The binder, a nanobody, covers a surface of a VWFA domain-containing protein from Endozoicomonas where a strand, neighbouring helical segments and flanking loops meet.

Target sequence: MAFKTPSSGKEADLGVAEILSALDSHDSTPMASGLWHTVHQICQSNAERRLILMITDGAPDIDHHDAVVDLVKRCGCSGIDVVGLGINIQLPEELFPTSLMIEQLYQLKSSLFALTRDWLIQ

Starting binder sequence: EVQLLESGGGLVQPGGSLRLSCAASGRTSSILAMGWFRQAPGKGREFVATIRLGSGRTYYGDSVKGRFTISRDNSKNTAYLQMNSLRAEDTAVYYCAASNIVTPNTDREYLMNYWGQGTQVTVSS

Predicted complex (target, then binder):
């Protein structure tokens, strides 16, 4: 299902954009695998603008760091933007050139709104 | 829960220099970038400069490139704006801003989560 951003006044077309979330925790599947599964899903979308929000409370293991960097770069080359959301962690710029950090849940709504707005107007 | 306190504003002659400081206090651990915006009377807020606190990477508005330098001191949670070769058109209230968001294009006002109260810079002979 394609999802168009909610802030799209006159230019609103829900079929133009799709946003998917990928979740990662240090007790689960490595970040690269989770991201890859989300990439596979969003590649099947016909949306013109595609965004993956990678939500994590930990940086990838050193053994998988380069795989994540490469995957994020390849997504960008294919028109899929990947944004990192670090929970109590600053994500490295080489991993996620666009990212945000939250410490408290109340920061999430305003930060995501600002980031999504920035993404839409590009 | 983050407070930003600007200092260093004042009156200066054209061609002169000023250094602004912005000290962050409170729950600062989520701050990824700090910067400066300015607002002249009757105009909208204009981007001046940002710095990424981790990498130290800097970005400048076109009107200040080559004249202004942003820097930080992570041990003091403080950003600085060195303003050289000041001109009358630099007269404005300068606002410190901070964000828990970084992007390749970091000049957007709406990406800033926290704002200082502003410090007046007046360039006049």
């Amino acid at each position: 299902m394609a999802f168009k951003t909610p802030s799209s006044g006159k230019e609103a077309d829900l079929g133009v954009a799709e946003i998917l979330s990928a979740l990662d925790s240090h007790d689960s599947t490595p970040m690269a695998s989770g991201l890859w599964h989300t990439v596979h899903q969003i590649c099947q979308s016909n949306a013109e603008r595609r965004l993956i929000l990678m939500i994590t409370d930990g940086a990838p293991d050193i053994d998988h760091h380069d795989a994540v960097v490469d995957l994020v770069k390849r997504c960008g080359c294919s028109g899929i933007d990947v944004v990192g959301l670090g929970i109590n962690i600053q994500l490295p710029e080489e991993l996620f050139p666009t990212s945000l950090m939250i410490e408290q849940l109340y920061q999430l709504k305003s930060s995501l709104f600002a980031l999504t707005r920035d993404w839409l107007i590009q | 829960e983050v407070q930003l306190l600007e200092s260093g504003g004042g009156l200066v002659q054209p061609g002169g220099s000023l250094r602004l400081s912005c000290a962050a206090s409170g729950r600062t651990s989520s701050i990824l970038a700090m910067g400066w915006f300015r607002q002249a009377p009757g105009k909208g807020r204009e981007f001046v400069a940002t710095i990424r606190l981790g990498s130290g990477r800097t970005y400048y508005g076109d009107s200040v490139k080559g004249r202004f330098t942003i820097s930080r001191d992570n041990s003091k949670n403080t950003a600085y704006l060195q303003m050289n070769s000041l001109r009358a058109e630099d007269t404005a209230v300068y606002y410190c801003a901070a964000s828990n968001i970084v992007t390749p294009n970091t000049d957007r006002e709406y990406l800033m989560n926290y704002w200082g109260q502003g410090t007046q810079v007046t360039v006049s002979s």

All structures and binding outcomes here come from computation, not experiment. Numbering is sequential along each chain, not by an antibody scheme, and substitutions are always in the binder.

## Variant 1

Aspartate in place of Ser55 (CDR2) alters a hydrogen-bond partner of target Glu93, and glutamine in place of Leu111 (CDR3) alters packing against target Ala114 and Asp118. We expect much weaker binding than for the starting design, which remains the incumbent. Asp55 faces a like charge and Gln111 only grazes Ala114, so repulsion and lost packing may both contribute.

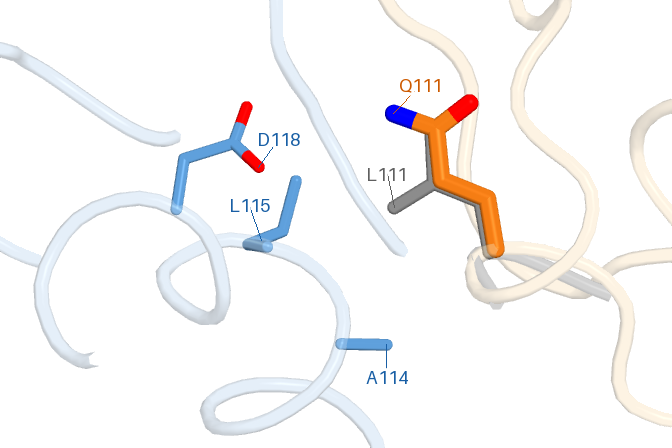
Glutamine in place of Leu111 near target Ala114, Leu115 and Asp118, with the old side chain gray, the new orange and target residues blue. Here and below, any dashes link polar atoms that lie close in one sampled model; the description keeps to bonds found in a majority of the models.

## Variant 2

Ile101 in CDR3 rests against target Leu100, Ser111 and Leu115. Introducing phenylalanine in its place brings a predicted decline in binding. The ring reaches target Thr98 and Asp118 but leaves Ser111, and binder Leu111 loses target Ala114, suggesting that the bulk disturbs nearby packing.

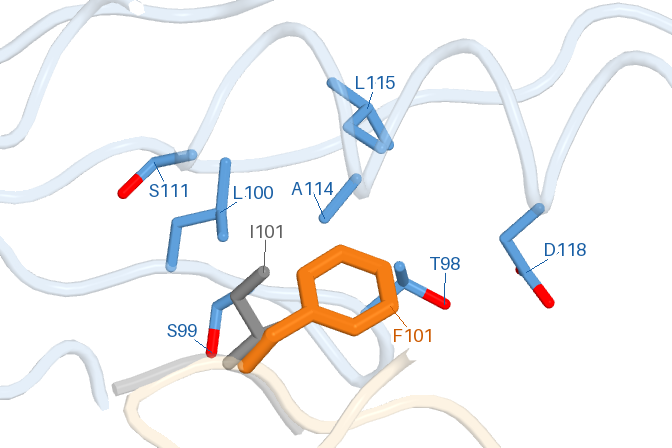
Phenylalanine in place of Ile101, near target Thr98, Leu100 and Leu115.

## Variant 3

Tyr110 in CDR3 lies against target Arg117, Asp118 and Ile121, hydrogen-bonding to Asp118. The computed outcome of phenylalanine in its place is a gain in binding, and this variant becomes the incumbent. The ring keeps its packing and adds target Ala114. Binder Thr103 and Asn105 now engage Asp118, perhaps because removing the hydroxyl frees that carboxylate.

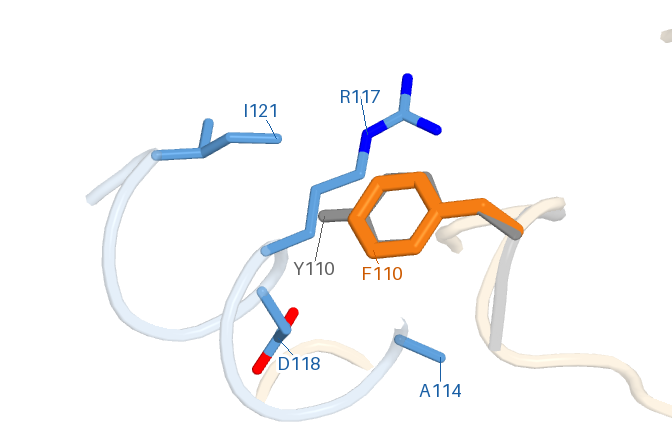
Phenylalanine in place of Tyr110, near target Arg117, Asp118 and Ile121.

## Variant 4

CDR3 takes leucine in place of Val102, which pairs backbones with target Ser99, and serine in place of Thr103, which touches target Thr98 and Asp118. We expect stronger binding than the incumbent's, and both substitutions carry forward. Leu102 keeps the pairing and reaches target Glu93, which gains hydrogen bonds from binder Ser55, while Ser103 bonds to Asp118. Either substitution could supply the benefit.

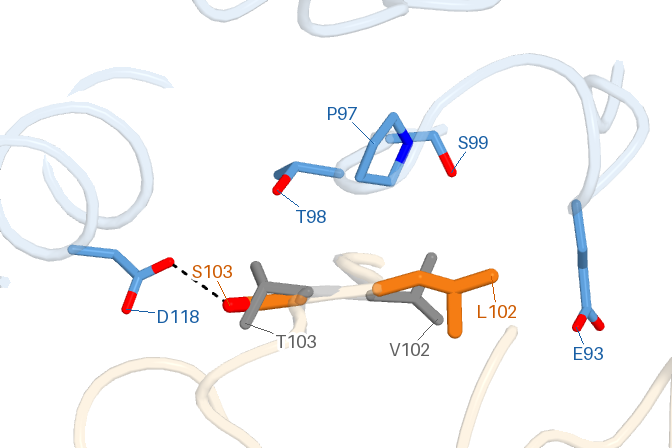
Leucine in place of Val102 and serine in place of Thr103, near target Glu93, Ser99 and Asp118.

## Variant 5

Asparagine stands in place of Leu32 (CDR1), which contacts target Gln90, Leu100 and Met101, and glutamine in place of Asn105 (CDR3), which bonds to target Asp118. Introducing both brings a steep predicted decline in binding. The complex cannot be modelled reliably, so loss of hydrophobic packing is only a possible cause.

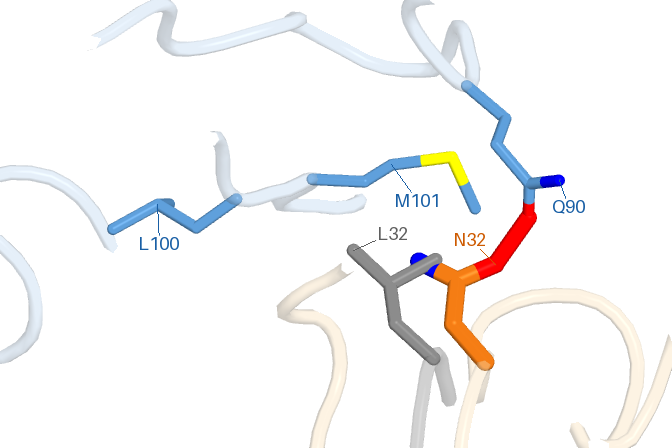
Asparagine in place of Leu32, with target Gln90, Leu100 and Met101.

## Variant 6

Ser103 hydrogen-bonds to target Asp118. The modelled outcome of arginine in its place is a large loss of binding. Arginine touches target Thr98 and forms a salt bridge with Asp118, but binder Asn105 loses its hold there. The long side chain probably displaces a useful partner.

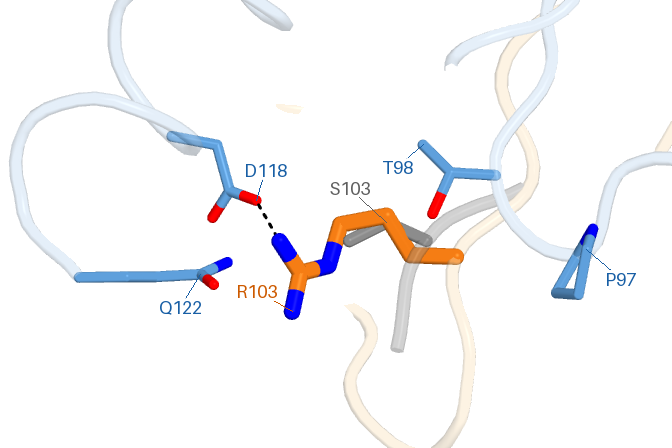
Arginine in place of Ser103, near target Thr98 and Asp118.

## Variant 7

Phenylalanine in place of Leu32 enlarges the side chain facing target Gln90, Leu100 and Met101. We expect far weaker binding than the incumbent's. Those contacts persist and CDR1 adds backbone bonds to Gln90, but binder Ile101 and Pro104 lose target Leu100 and Pro97, respectively. The ring may crowd CDR3 away from the strand.

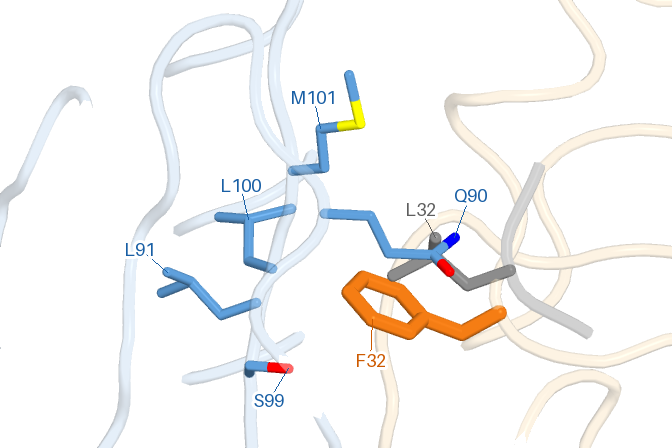
Phenylalanine in place of Leu32, near target Gln90, Leu100 and Met101.

## Variant 8

This variant has glutamine in place of Leu102, which contacts target Glu93 and Ser99, and tryptophan in place of Phe110, which covers target Arg117, Asp118 and Ile121. Together they bring a predicted decline in binding. Gln102 adds hydrogen bonds to target Leu91 and Ser99. Trp110 bonds to Asp118 while binder Ser103 ceases to, possibly reflecting competition, although neither substitution is isolated.

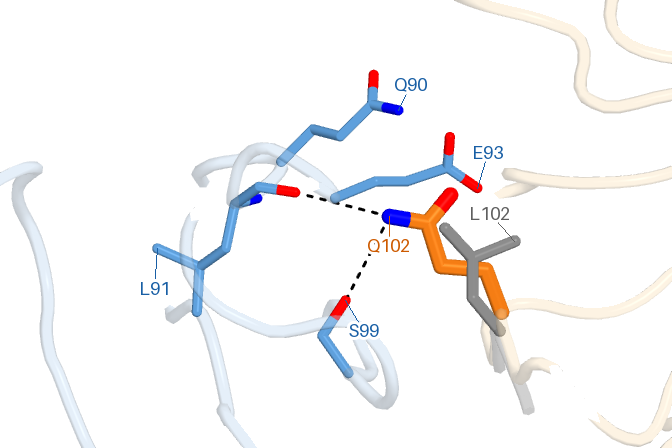
Glutamine in place of Leu102, near target Leu91, Glu93 and Ser99.

## Variant 9

Histidine in place of Ser30 (CDR1) changes a contact with target Met101 and Glu103, and asparagine in place of Ile101 changes one with target Leu100. The computed outcome is a large loss of binding. No dependable pose emerges, leaving crowding by histidine and burial of a polar asparagine as conjectures.

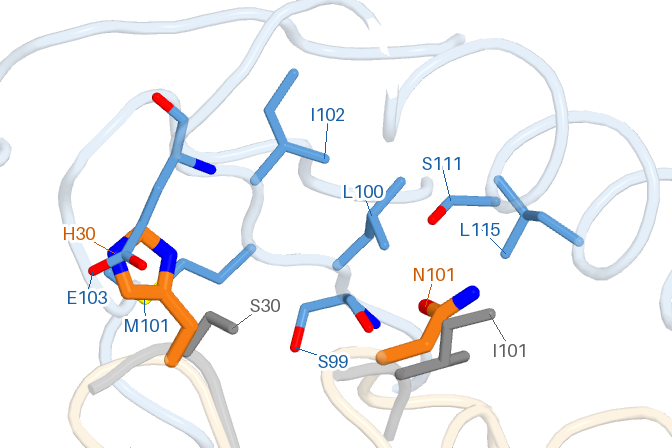
Asparagine in place of Ile101 and histidine in place of Ser30, overlaid on the earlier pose near target Leu100, Met101 and Glu103.

## Variant 10

Leucine appears in place of both Asn100 (CDR3), which hydrogen-bonds to target Met101 and Ser111, and Phe110, which lies on the target helix. We expect much weaker binding than the incumbent's. Leu100 retains backbone pairing but cannot make the amide's bonds, and Leu110 merely brushes the helix. Both losses plausibly matter.

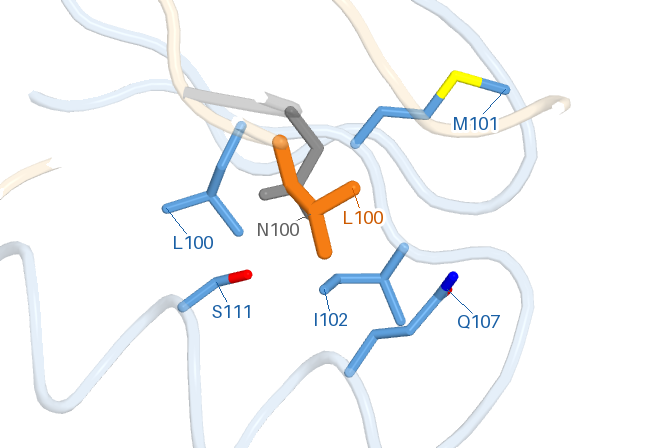
Leucine in place of Asn100, near target Met101, Gln107 and Ser111.

## Variant 11

Tyrosine stands in place of Ser29 (CDR1), which bonds to target Glu103, and aspartate in place of Arg108 (CDR3), which contacts target Ile121 and forms a salt bridge with Asp118. Introducing the pair brings a modelled decline in binding. Tyr29 finds target Asn88, Met101 and Glu103, whereas Asp108 sets a negative charge beside Asp118. Repulsion is a likely, though unisolated, cause.

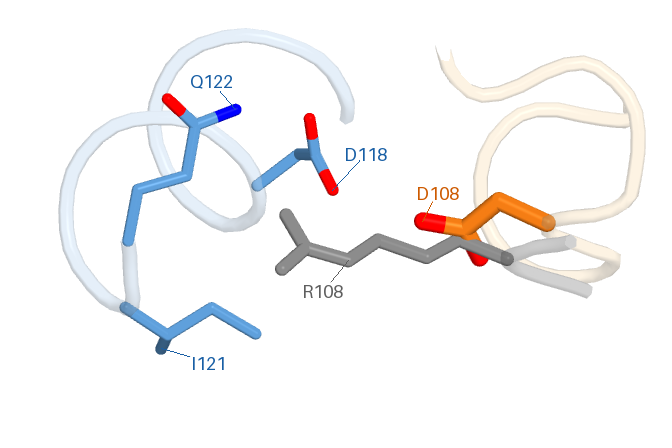
Aspartate in place of Arg108, near target Asp118, Ile121 and Gln122.

## Variant 12

Asn105 touches and hydrogen-bonds to target Asp118. The predicted outcome of aspartate in its place is a loss of binding. Asp105 makes no lasting target contact, presumably because a hydrogen-bond donor has become a like charge.

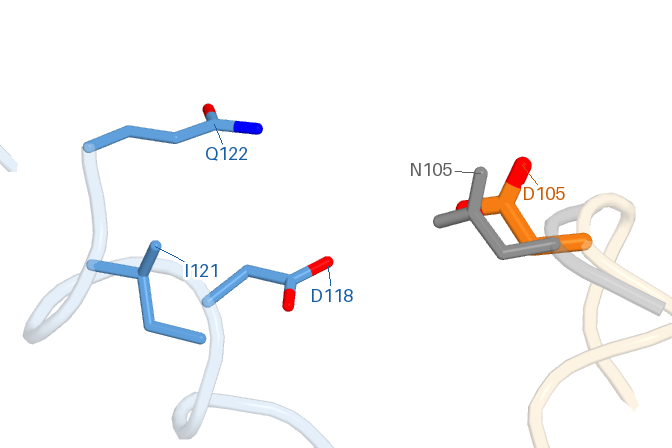
Aspartate in place of Asn105, with target Asp118, Ile121 and Gln122.

## Variant 13

Alanine in place of Asn113 shortens a CDR3 residue that only skims target Ser111. We expect stronger binding, and this variant becomes the incumbent. Ala113 has no steady target contact. Binder Arg27 gains a hydrogen bond to target Gln104, but local contacts do not explain the improvement.

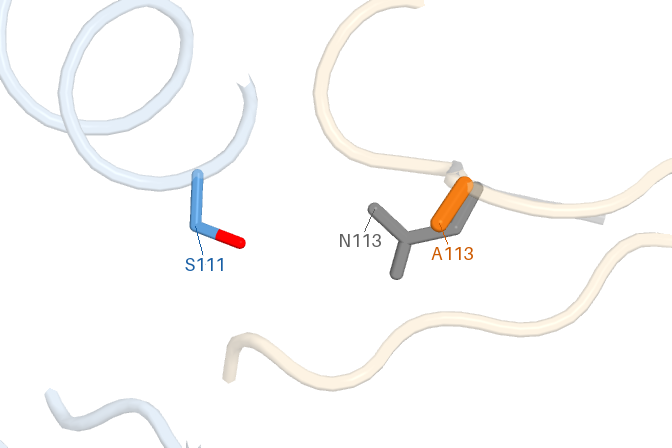
Alanine in place of Asn113, with target Ser111.

## Variant 14

Histidine in place of Asn100 and aspartate in place of Asn105 remove amides bonded to target Met101 and Ser111, and to target Asp118, respectively. Introducing both brings a sharp predicted decline in binding. His100 keeps only the backbone pairing and Asp105 disengages. Aspartate alone costs less in the preceding incumbent, suggesting that histidine adds harm.

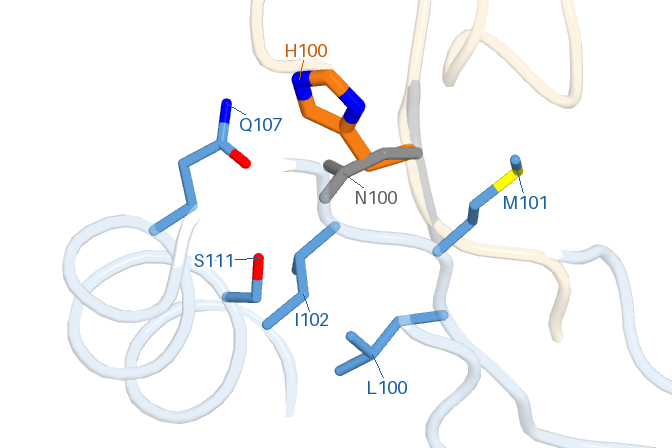
Histidine in place of Asn100, near target Met101 and Ser111.

## Variant 15

Phe110 spans target Arg117, Asp118 and Ile121. The computed outcome of isoleucine in its place is a loss of binding. Ile110 keeps the first two contacts but misses Ile121, suggesting that hydrophobicity without the ring's reach is insufficient.

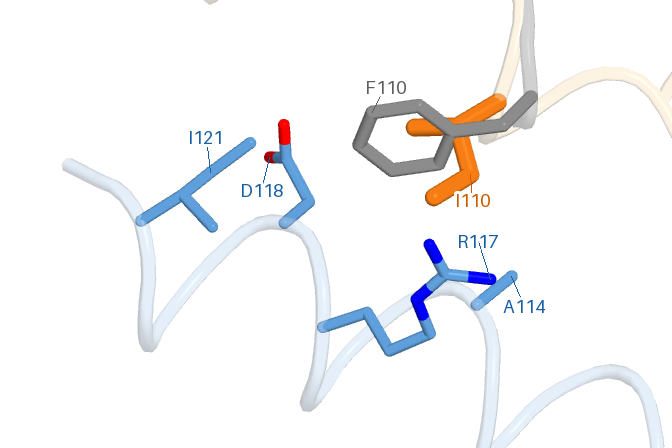
Isoleucine in place of Phe110, with target Arg117, Asp118 and Ile121.

## Variant 16

Lysine in place of Ser29 alters a hydrogen-bond partner of target Glu103. We expect binding on par with that of the incumbent, which is retained. Lys29 bonds to the backbone of target Asn88 and lies against Met101 and Glu103, while binder Arg27 loses target Gln104. These changes may cancel.

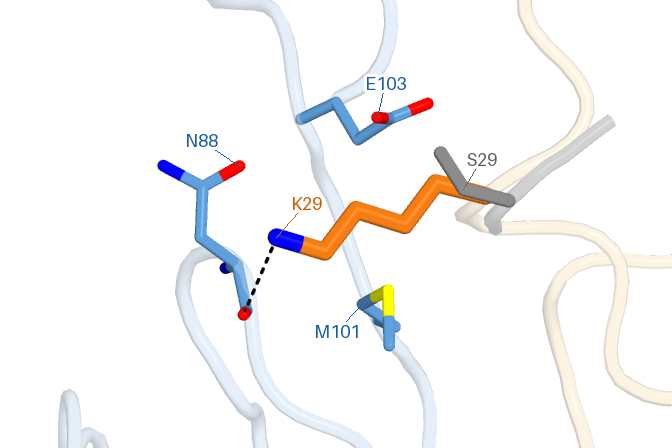
Lysine in place of Ser29, near target Asn88, Met101 and Glu103.

## Variant 17

Alanine stands in place of Gly54 (CDR2), which grazes target Gln90 and Glu93, and leucine in place of Pro104 (CDR3), which rests on target Pro97 and Thr98. Together they bring a large predicted decline in binding. No reliable pose explains it, although glycine and proline may each support a needed loop shape.

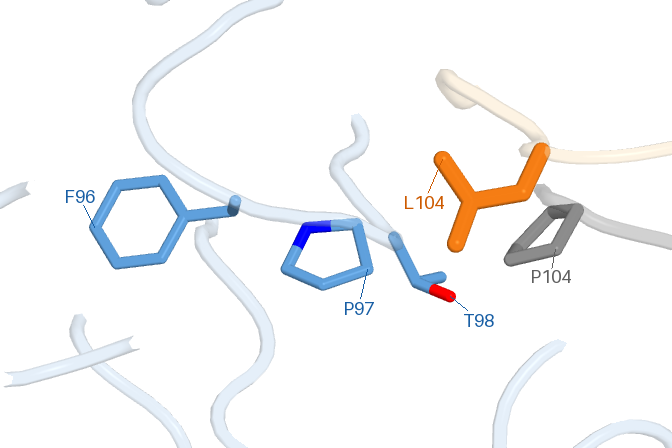
Leucine in place of Pro104, overlaid on the earlier pose near target Phe96, Pro97 and Thr98.

## Variant 18

Lysine in place of Ser29, the partner of target Glu103, accompanies arginine in place of Tyr114 (CDR3), which scarcely reaches target Gln107. The modelled outcome is no real change in binding, and the incumbent stays. Lys29 again contacts target Asn88, Met101 and Glu103, and Arg114 makes no lasting contact, consistent with tolerant peripheral positions.

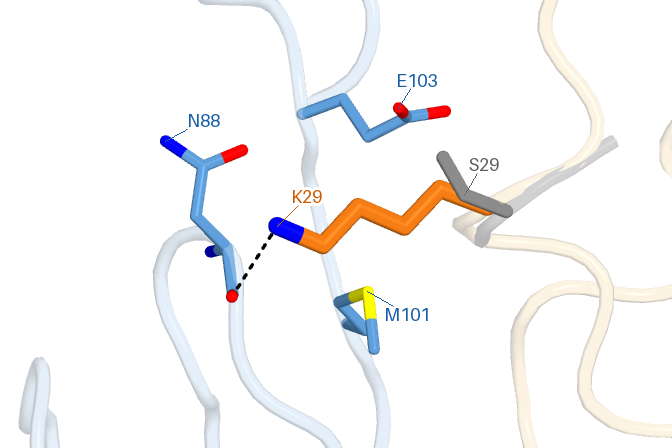
Lysine in place of Ser29, with target Asn88, Met101 and Glu103.

## The resulting design

The best design is variant 13, predicted to bind far more strongly than the start. It carries leucine in place of Val102, serine in place of Thr103, phenylalanine in place of Tyr110 and alanine in place of Asn113.

Final binder sequence: EVQLLESGGGLVQPGGSLRLSCAASGRTSSILAMGWFRQAPGKGREFVATIRLGSGRTYYGDSVKGRFTISRDNSKNTAYLQMNSLRAEDTAVYYCAASNILSPNTDREFLMAYWGQGTQVTVSS

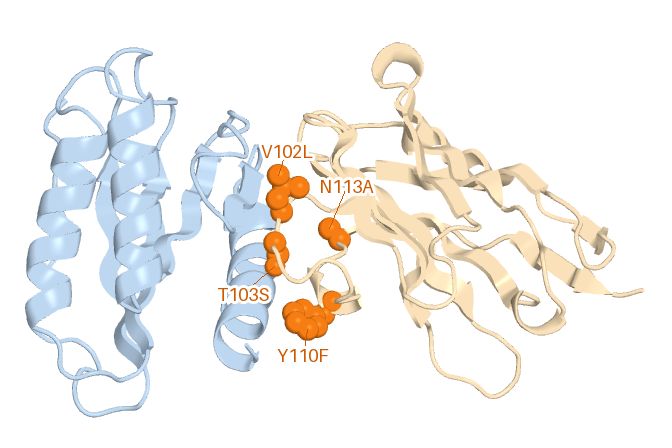
The whole final complex, with the target pale blue, the binder pale orange and side chains that differ from the start as orange spheres.

Along the target strand, the predictions favor a CDR3 that pairs backbones with target Ser99 and Met101, reinforced by the amide of binder Asn100. Aliphatic side chains at binder positions 32, 101 and 102, with proline at 104, supply the packing, while binder Arg52 and Ser55 engage target Glu93.

On the target helix, they favor phenylalanine at binder position 110 beside Leu111, with target Asp118 surrounded by a small donor at binder position 103, a neutral amide at 105 and a positive charge at 108. Alanine is preferred to asparagine at binder position 113, and positions 29 and 114 appear tolerant.

The predictions disfavor acidic residues near target Glu93 or Asp118, phenylalanine at binder positions 32 or 101, arginine at 103, and loss of the ring at 110. Polar replacements at 32, 101 or 111 and changes to Gly54, Asn100 or Pro104 also look risky, though only from paired substitutions. An added hydrogen bond or salt bridge is no assurance of stronger predicted binding when it displaces existing contacts.